# Binding a spore germination immunoglobulin-like domain

The starting design is a 64-residue minibinder that lays two helices across the strands and loops of its target, a bacterial spore germination immunoglobulin-like domain-containing protein from Alphaproteobacteria.

Starting design: QASRRYPMKKKFTAEEEELIDIAYDYMQYKFQYYYSNGQTLEDYAEVKKAKKELWELIKKLDKQ

Target: MRQHLALGAVMLGLAACGQPATSSAPSDASAPPAEAPSPAVTFPTGVSVTSPAAGATTASPLTVTGVAPNDWYFEAVFDAVLLDAQGNLLTQAPAQAQTDWTQPGPVPFKAVLSYAVDATQTGTVVLTEDQTAKGEDGDDAPVREVRIPVVLRAH

Co-folded model of the target and the binder:
Amino acid sequence: MRQHLALGAVMLGLAACGQPATSSAPSDASAPPAEAPSPAVTFPTGVSVTSPAAGATTASPLTVTGVAPNDWYFEAVFDAVLLDAQGNLLTQAPAQAQTDWTQPGPVPFKAVLSYAVDATQTGTVVLTEDQTAKGEDGDDAPVREVRIPVVLRAH
Amino acid sequence: QASRRYPMKKKFTAEEEELIDIAYDYMQYKFQYYYSNGQTLEDYAEVKKAKKELWELIKKLDKQ
């Protein structure tokens, strides 16, 4: 019985997070455009992301896994970045090759993005091919990247 | 100081000294990031900056 009342008090504390914010802008910000048609992520040739799924609710640390072509890597890494709802940089980390990146074919990667946000909001994982060894003369192709929309759980 | 250093007779050029310094910085930042328990945004940003500086110098020297 007393544990029931204590849980009720805790739930009332949790209700404060849900009740007064009925028309508060934060709930609109936490319901991003991604609630419309599931965002269709366009993957560059040879790129896929196993986790997170587009639109997934995530917690920190956010582990990003997938595969990319060997020419995305330089010194076994390429760039992983996490953006907040306003497009500001929250964090970045190397996406590290899990196998020999010097061989042709899909090379699995793993990145760990540690973040903190004050309120649950949309975010974007941006994976970008390494540009370190790109020559100035012969490479006017667009930089290859993929953007994975996520929901960042507040911590 | 019981350091037994290689007795360097040659003076490196300014560019050779810069390359040595930048390469050590890059190696040090990589070591700090991969062996740091925190693996922070700031530590990775330093790795990326040092990598860029090193390879910009390498490309510059390759054109000579």
């Amino acid at each position: 019985m007393r544990q029931h009342l204590a849980l009720g008090a805790v739930m009332l504390g949790l209700a404060a997070c849900g009740q007064p914010a009925t028309s508060s802008a934060p709930s609109d910000a936490s319901a991003p455009p991604a609630e419309a048609p599931s965002p269709a992520v366009t993957f560059p040739t040879g790129v896929s992301v196993t986790s997170p799924a587009a639109g997934a609710t995530t917690a920190s640390p956010l582990t990003v896994t997938g595969v990319a072509p060997n020419d995305w890597y330089f010194e076994a890494v390429f760039d992983a970045v996490l953006l907040d709802a306003q497009g500001n940089l929250l964090t970045q980390a190397p996406a590290q090759a899990q196998t020999d990146w010097t061989q042709p074919g899909p090379v699995p990667f793993k990145a760990v993005l540690s973040y903190a946000v004050d309120a649950t909001q949309t975010g974007t994982v941006v994976l970008t091919e390494d540009q370190t060894a790109k020559g100035e003369d012969g490479d006017d192709a667009p930089v290859r990247e993929v953007r994975i929309p996520v929901v960042l759980r507040a911590h | 100081q019981a350091s037994r250093r290689y007795p360097m007779k040659k003076k490196f050029t300014a560019e050779e000294e810069e390359l040595i310094d930048i390469a050590y910085d890059y190696m040090q930042y990589k070591f700090q990031y991969y062996y740091s328990n925190g693996q922070t945004l700031e530590d990775y940003a330093e790795v990326k900056k040092a990598k860029k500086e090193l390879w910009e110098l390498i490309k510059k020297l390759d054109k000579q």

Helix 1 meets target E75 and P94, while helix 2 runs from target T91, past D79, to the loops bearing F74 and T132. All structures and binding changes here are computed, with none measured in the lab. Each variant is made from, and compared with, the incumbent, the best design so far.

1. Q: Binder Y34 rests on target P94, W55 on F74 and T132, and K59 on A133 while hydrogen-bonding to the T132 and K134 backbone. Could Y34T/W55M/K59L weaken the interaction? A: Yes, it is predicted to. No reliable pose emerges. Losing two aromatic rings may matter, but no single mutation can be blamed.

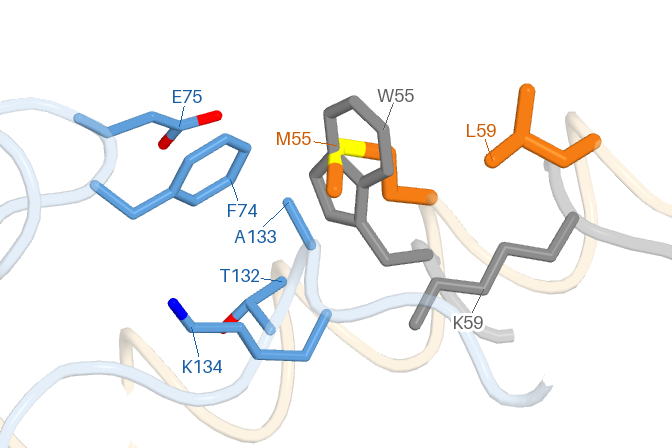
W55M/K59L on the incumbent's pose near target F74, T132 and A133, with old side chains gray, new ones orange and target residues blue. Throughout, dashed lines are the polar contacts of just the one model drawn; the text counts only contacts that most of the models share.

2. Q: Binder R5, in a loop, makes no lasting target contact. Should R5K go into affinity maturation? A: It is optional, as predicted binding seems unaffected. Lysine keeps the charge and likewise finds no steady partner. The incumbent stays.

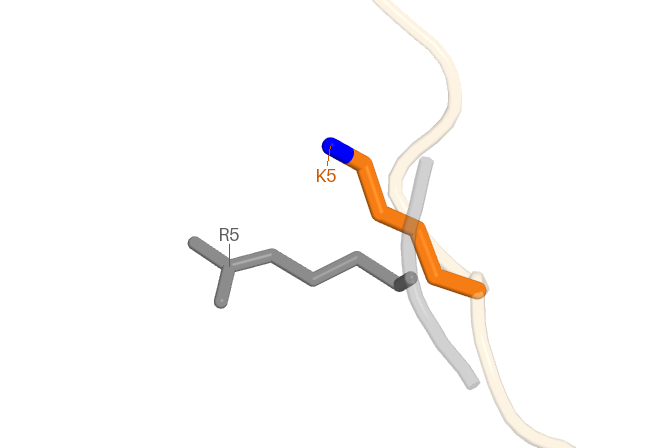
R5K, with no target residue near enough to draw.

3. Q: Binder L41, in helix 2, lies against target T91 and Q92. Does L41K favour or disfavour binding? A: It disfavours predicted binding. The pose becomes uncertain; a charge may be costly to shield from water against this strand.

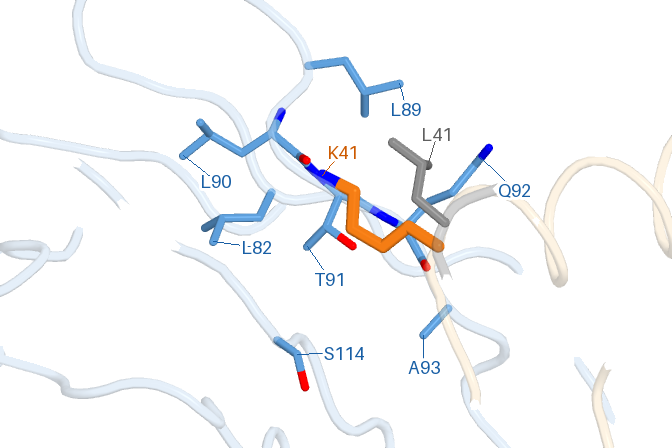
L41K on the incumbent's pose near target L90, T91 and Q92.

4. Q: Along helix 2, L41 touches target T91 and Q92, A45 grazes Q92, and K59 holds the T132–K134 loop. Does L41Q/A45R/K59E affect binding? A: It seems to: predicted binding improves, and this becomes the incumbent. Q41 hydrogen-bonds to the target's L90 backbone, R45 skims L89 and Q92, and E59 lies against the like-charged E136. Binder Y26 stops packing against target E75. The new hydrogen bond may help, though its effect is not isolated.

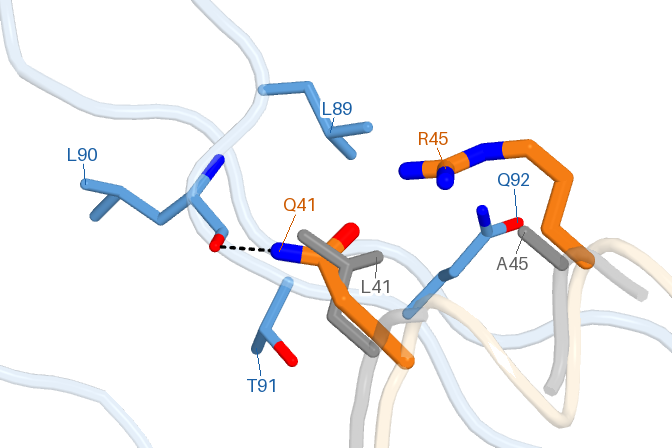
L41Q/A45R beside target L89, L90, T91 and Q92.

5. Q: Binder Y44, in helix 2, hydrogen-bonds to target D79 and covers Q92, A93 and P94. How does predicted affinity change with Y44L? A: It falls sharply. No dependable pose remains, plausibly because leucine has neither the flat ring nor the hydroxyl.

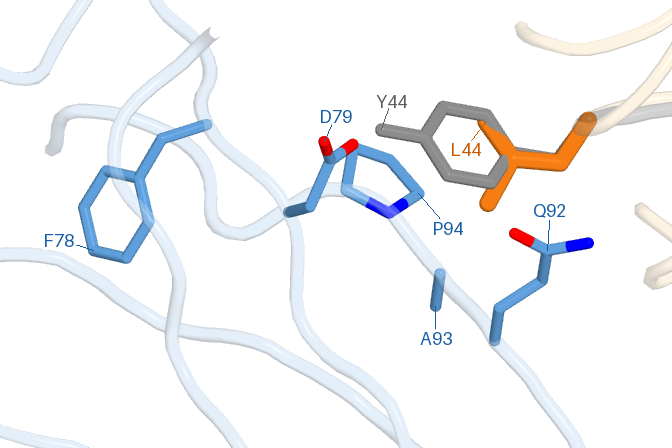
Y44L on the incumbent's pose near target D79, Q92, A93 and P94.

6. Q: Binder W55, in helix 2, leans on target F74 and T132. Could W55L weaken the interaction? A: Yes, the predicted loss is large. The binder's placement becomes doubtful, suggesting that these loops need tryptophan's broad surface as well as its hydrophobicity.

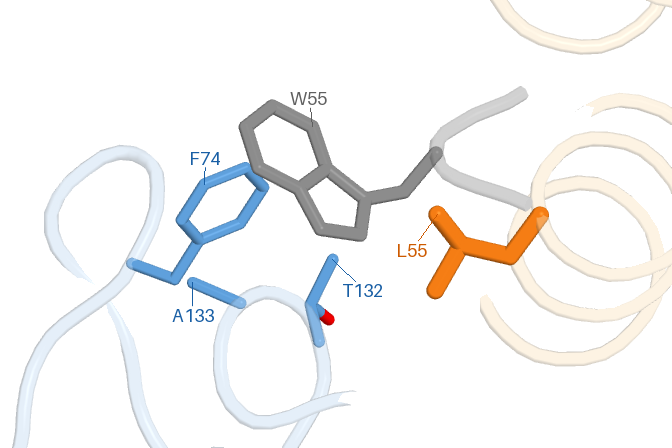
W55L beside target F74, T132 and A133.

7. Q: Binder Y34 touches target P94, and K51 and W55 both touch F74 and T132. K51 also bonds to target D130 and the F74 backbone. Should Y34I/K51Y/W55S go forward? A: No; it badly undermines predicted binding. There is no trustworthy pose. Removing both partners of F74 may explain this, though the mutations cannot be separated.

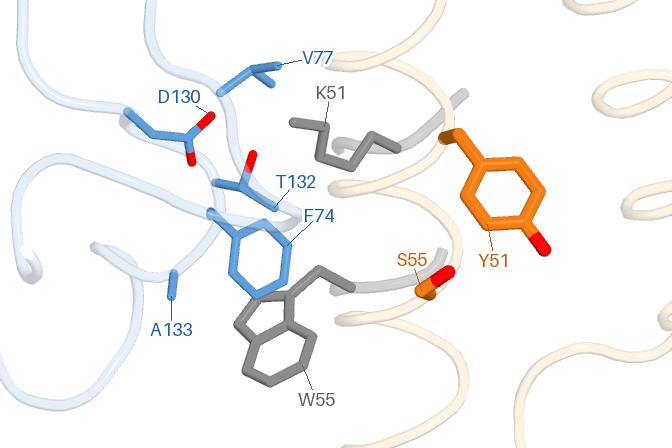
K51Y/W55S on the incumbent's pose near target F74, D130 and T132.

8. Q: Binder R45 only brushes target L89 and Q92. Does the reversion R45A favour or disfavour binding? A: It is predicted to do neither. A45 grazes Q92, binder Q41 trades its L90 bond for one to Q92 and touches T91, and binder Y26 again packs against E75. Arginine looks dispensable, but the incumbent keeps it.

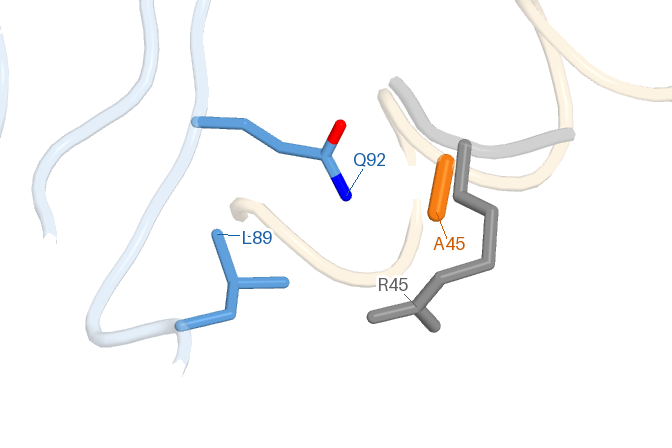
R45A beside target L89 and Q92.

9. Q: Binder Y44 spans target Q92 to P94 and bonds to D79. Does Y44S affect binding? A: It seems to: predicted binding weakens greatly. The pose is unresolved. Serine has a hydroxyl but is probably too short to reach D79 or cover the strand.

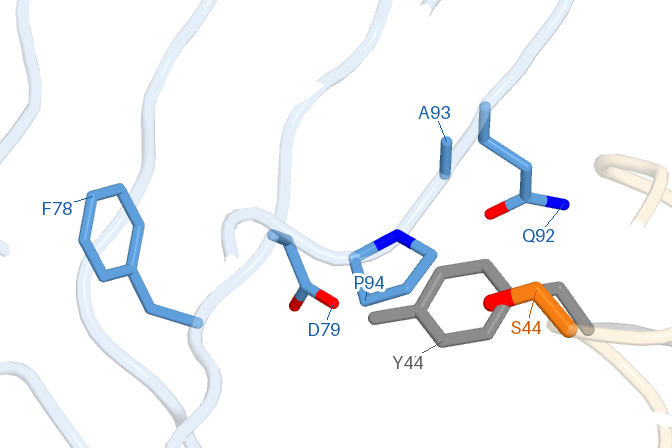
Y44S on the incumbent's pose near target D79, Q92 and P94.

10. Q: Binder Y33 touches target P94, K51 forms a salt bridge with D130, and K52 skims Q131 and T132. How does predicted affinity change with Y33F/K51E/K52I? A: It falls. No pose is convincing. Repulsion between E51 and target D130 is plausible, though the other mutations may contribute.

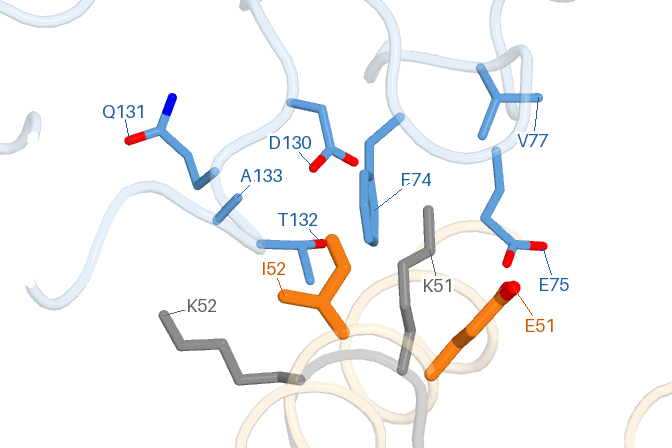
K51E/K52I on the incumbent's pose near target D130, Q131 and T132.

11. Q: Binder Q41 bonds to the target's L90 backbone, R45 grazes L89 and Q92, and K52 grazes Q131 and T132. Could Q41E/R45Y/K52F weaken the interaction? A: Yes, a severe loss is expected. The new contacts are uncertain. Glutamate cannot donate a hydrogen bond as glutamine does, but the added rings could also be responsible.

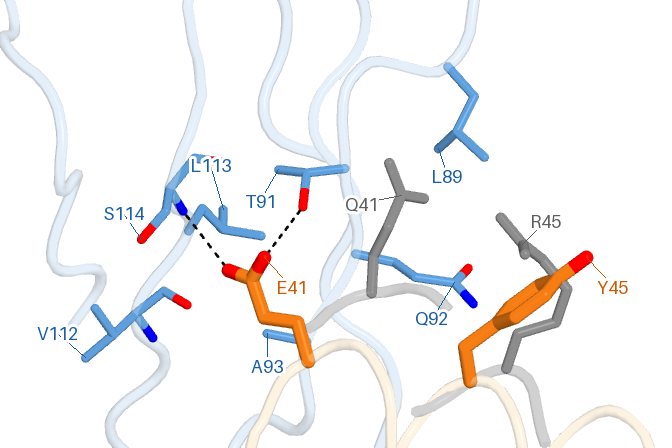
Q41E/R45Y beside target L89, T91 and Q92.

12. Q: Binder Y44 offers its hydroxyl to target D79 and its ring to Q92, A93 and P94. Should Y44V go into affinity maturation? A: No; modelled binding suffers heavily. The binder finds no clear placement. Valine is short and a poor helix former, and probably replaces neither interaction.

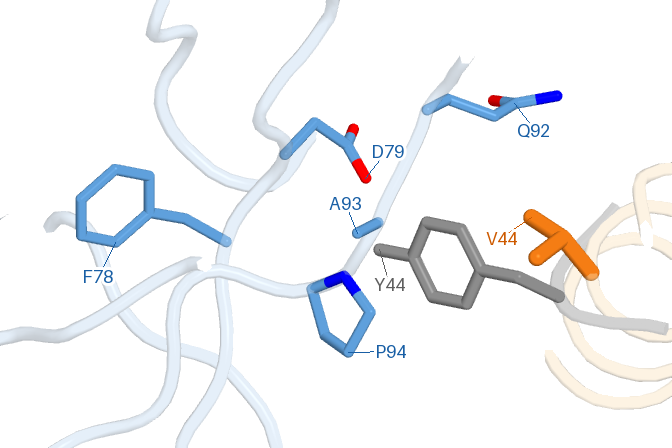
Y44V on the incumbent's pose near target D79, A93 and P94.

13. Q: Binder Q41 bonds to target L90, K51 engages F74, D130 and T132, and E59 abuts E136. Does Q41L/K51I/E59Y favour or disfavour binding? A: It strongly disfavours predicted binding. No reliable pose results. Since the starting design accommodates L41, losing lysine's polar bonds is a likelier cause, though unproven.

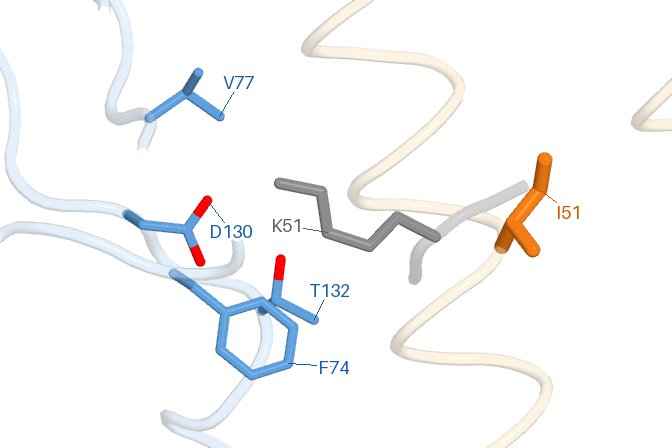
K51I on the incumbent's pose near target F74, D130 and T132.

14. Q: Binder K52 makes only glancing contact with target Q131 and T132. Does K52P affect binding? A: It seems to: predicted binding is far weaker. The pose is in doubt. Proline lacks a backbone amide hydrogen and probably distorts helix 2 between K51 and W55.

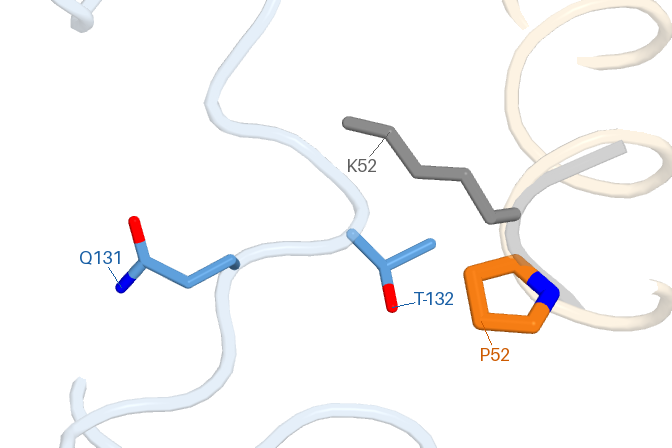
K52P on the incumbent's pose near target Q131 and T132.

15. Q: Binder R45 just reaches target L89 and Q92. How does predicted affinity change with R45K? A: It drops steeply, leaving no credible pose. The contacts do not explain this, since lysine keeps the charge and even alanine is tolerated.

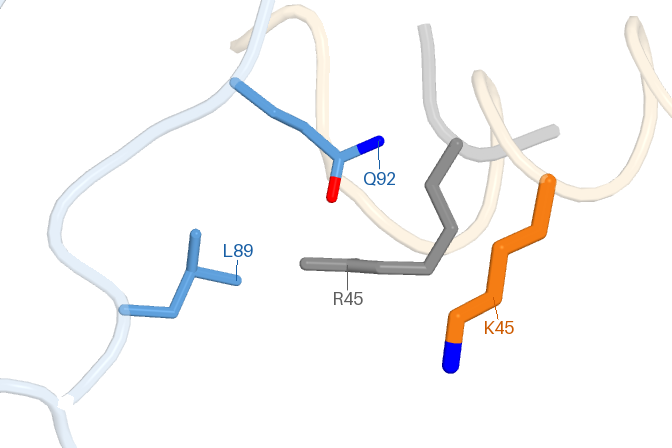
R45K beside target L89 and Q92.

16. Q: Binder E59, late in helix 2, lies against target E136. Could E59I weaken the interaction? A: Unlikely; it is predicted to strengthen it, and this becomes the incumbent. I59 settles on target A133. Binder W55 gains a hydrogen bond to target E75, Y26 packs against E75, and Q41 against T91. Exchanging charge repulsion for a nonpolar contact probably accounts for the gain.

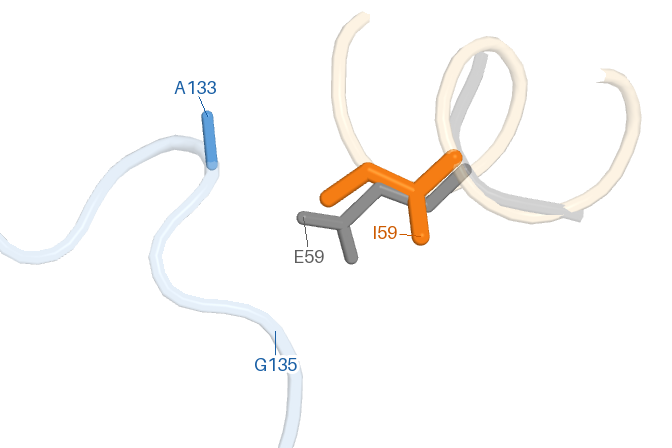
E59I near target A133 and G135, with the old binder laid onto the new pose.

17. Q: Binder Y26, in helix 1, packs against target E75 and hydrogen-bonds to it. Should Y26E go forward? A: Yes; it greatly boosts predicted binding and becomes the incumbent. E26 has no lasting target contact, and the pose shifts. Binder Y6 now touches target F74 and bonds to E75, which binder M27 also touches. Binder K30, Y33 and Y34 lose their links to target E75, P94 and Q96, respectively. The benefit seems indirect: removing one tyrosine may make room for another.

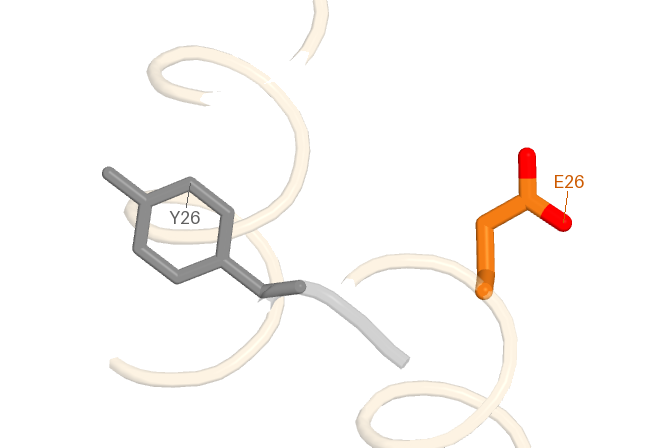
Y26E, with the old binder laid onto the new pose and no target residue near enough to draw.

18. Q: Binder Q41 meets target L90 and T91, Y44 meets D79 and Q92 to P94, and W55 covers F74, T132 and A133. Does Q41I/Y44I/W55H favour or disfavour binding? A: It heavily disfavours predicted binding. The placement is uncertain. The loss fits the single mutations at 44 and 55, while Q41I's share is unknown.

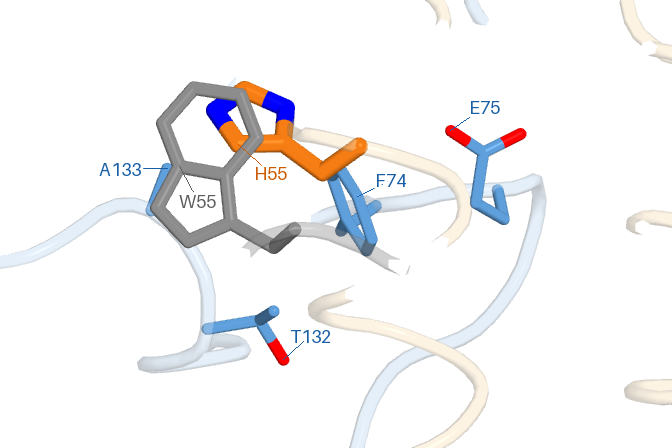
W55H beside target F74, E75, T132 and A133.

19. Q: Binder K51 lies along target F74, E75 and T132, bonding to D130 and the F74 backbone. Does K51W affect binding? A: It seems to: predicted binding weakens drastically. No firm pose remains. Tryptophan cannot form the salt bridge and may be too bulky between these loops.

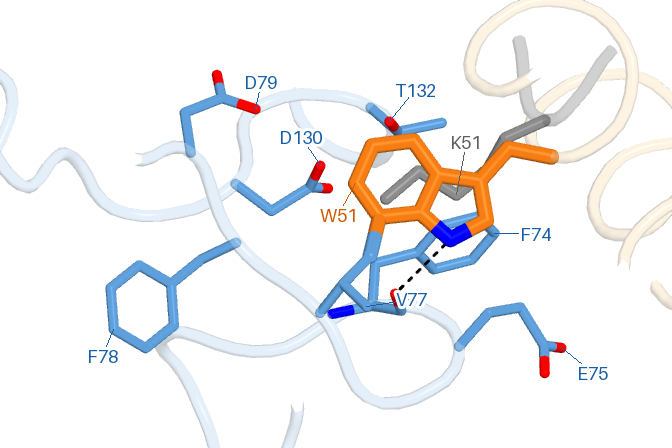
K51W beside target F74, E75, D130 and T132.

The best design is variant 17, which carries Y26E/L41Q/A45R/K59I relative to the start. It is predicted to bind far better than the starting design, with a confidently modelled interface.

Final design: QASRRYPMKKKFTAEEEELIDIAYDEMQYKFQYYYSNGQTQEDYREVKKAKKELWELIIKLDKQ

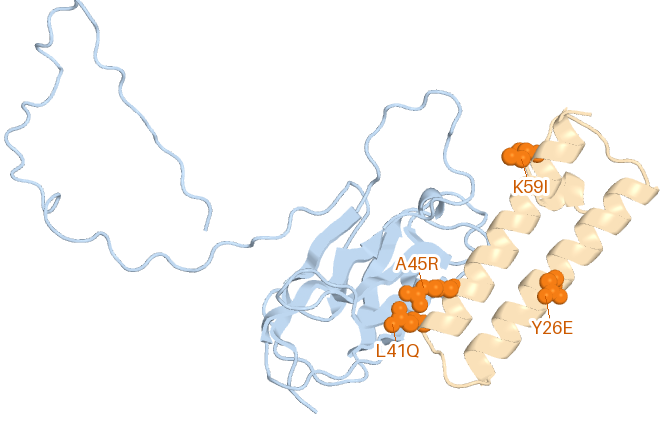
The final complex, with the target pale blue, the binder pale orange and side chains that differ from the start as orange spheres.

The predictions favour an interface carried by binder Y44, K51 and W55. Position 44 wants tyrosine, with a ring over target Q92 to P94 and a hydroxyl for D79. Position 51 wants a slender, positive side chain reaching target D130 and the F74 backbone, and position 55 a broad aromatic against F74, T132 and A133. Binder K48, never varied, adds bonds to target D79 and Q92.

Around that core, the predictions accept uncharged glutamine or leucine at binder position 41, prefer isoleucine to glutamate at 59, and strongly prefer glutamate to tyrosine at 26, where the mutation brings Y6 and M27 onto target E75. Binder F31, Y34 and Y35 meet target V77, P94 and Q96, though none is tested alone. The predictions argue against smaller side chains at 44 or 55, replacing K51, lysine at 41 or 45, an acid beside target E136, and proline in the middle of helix 2.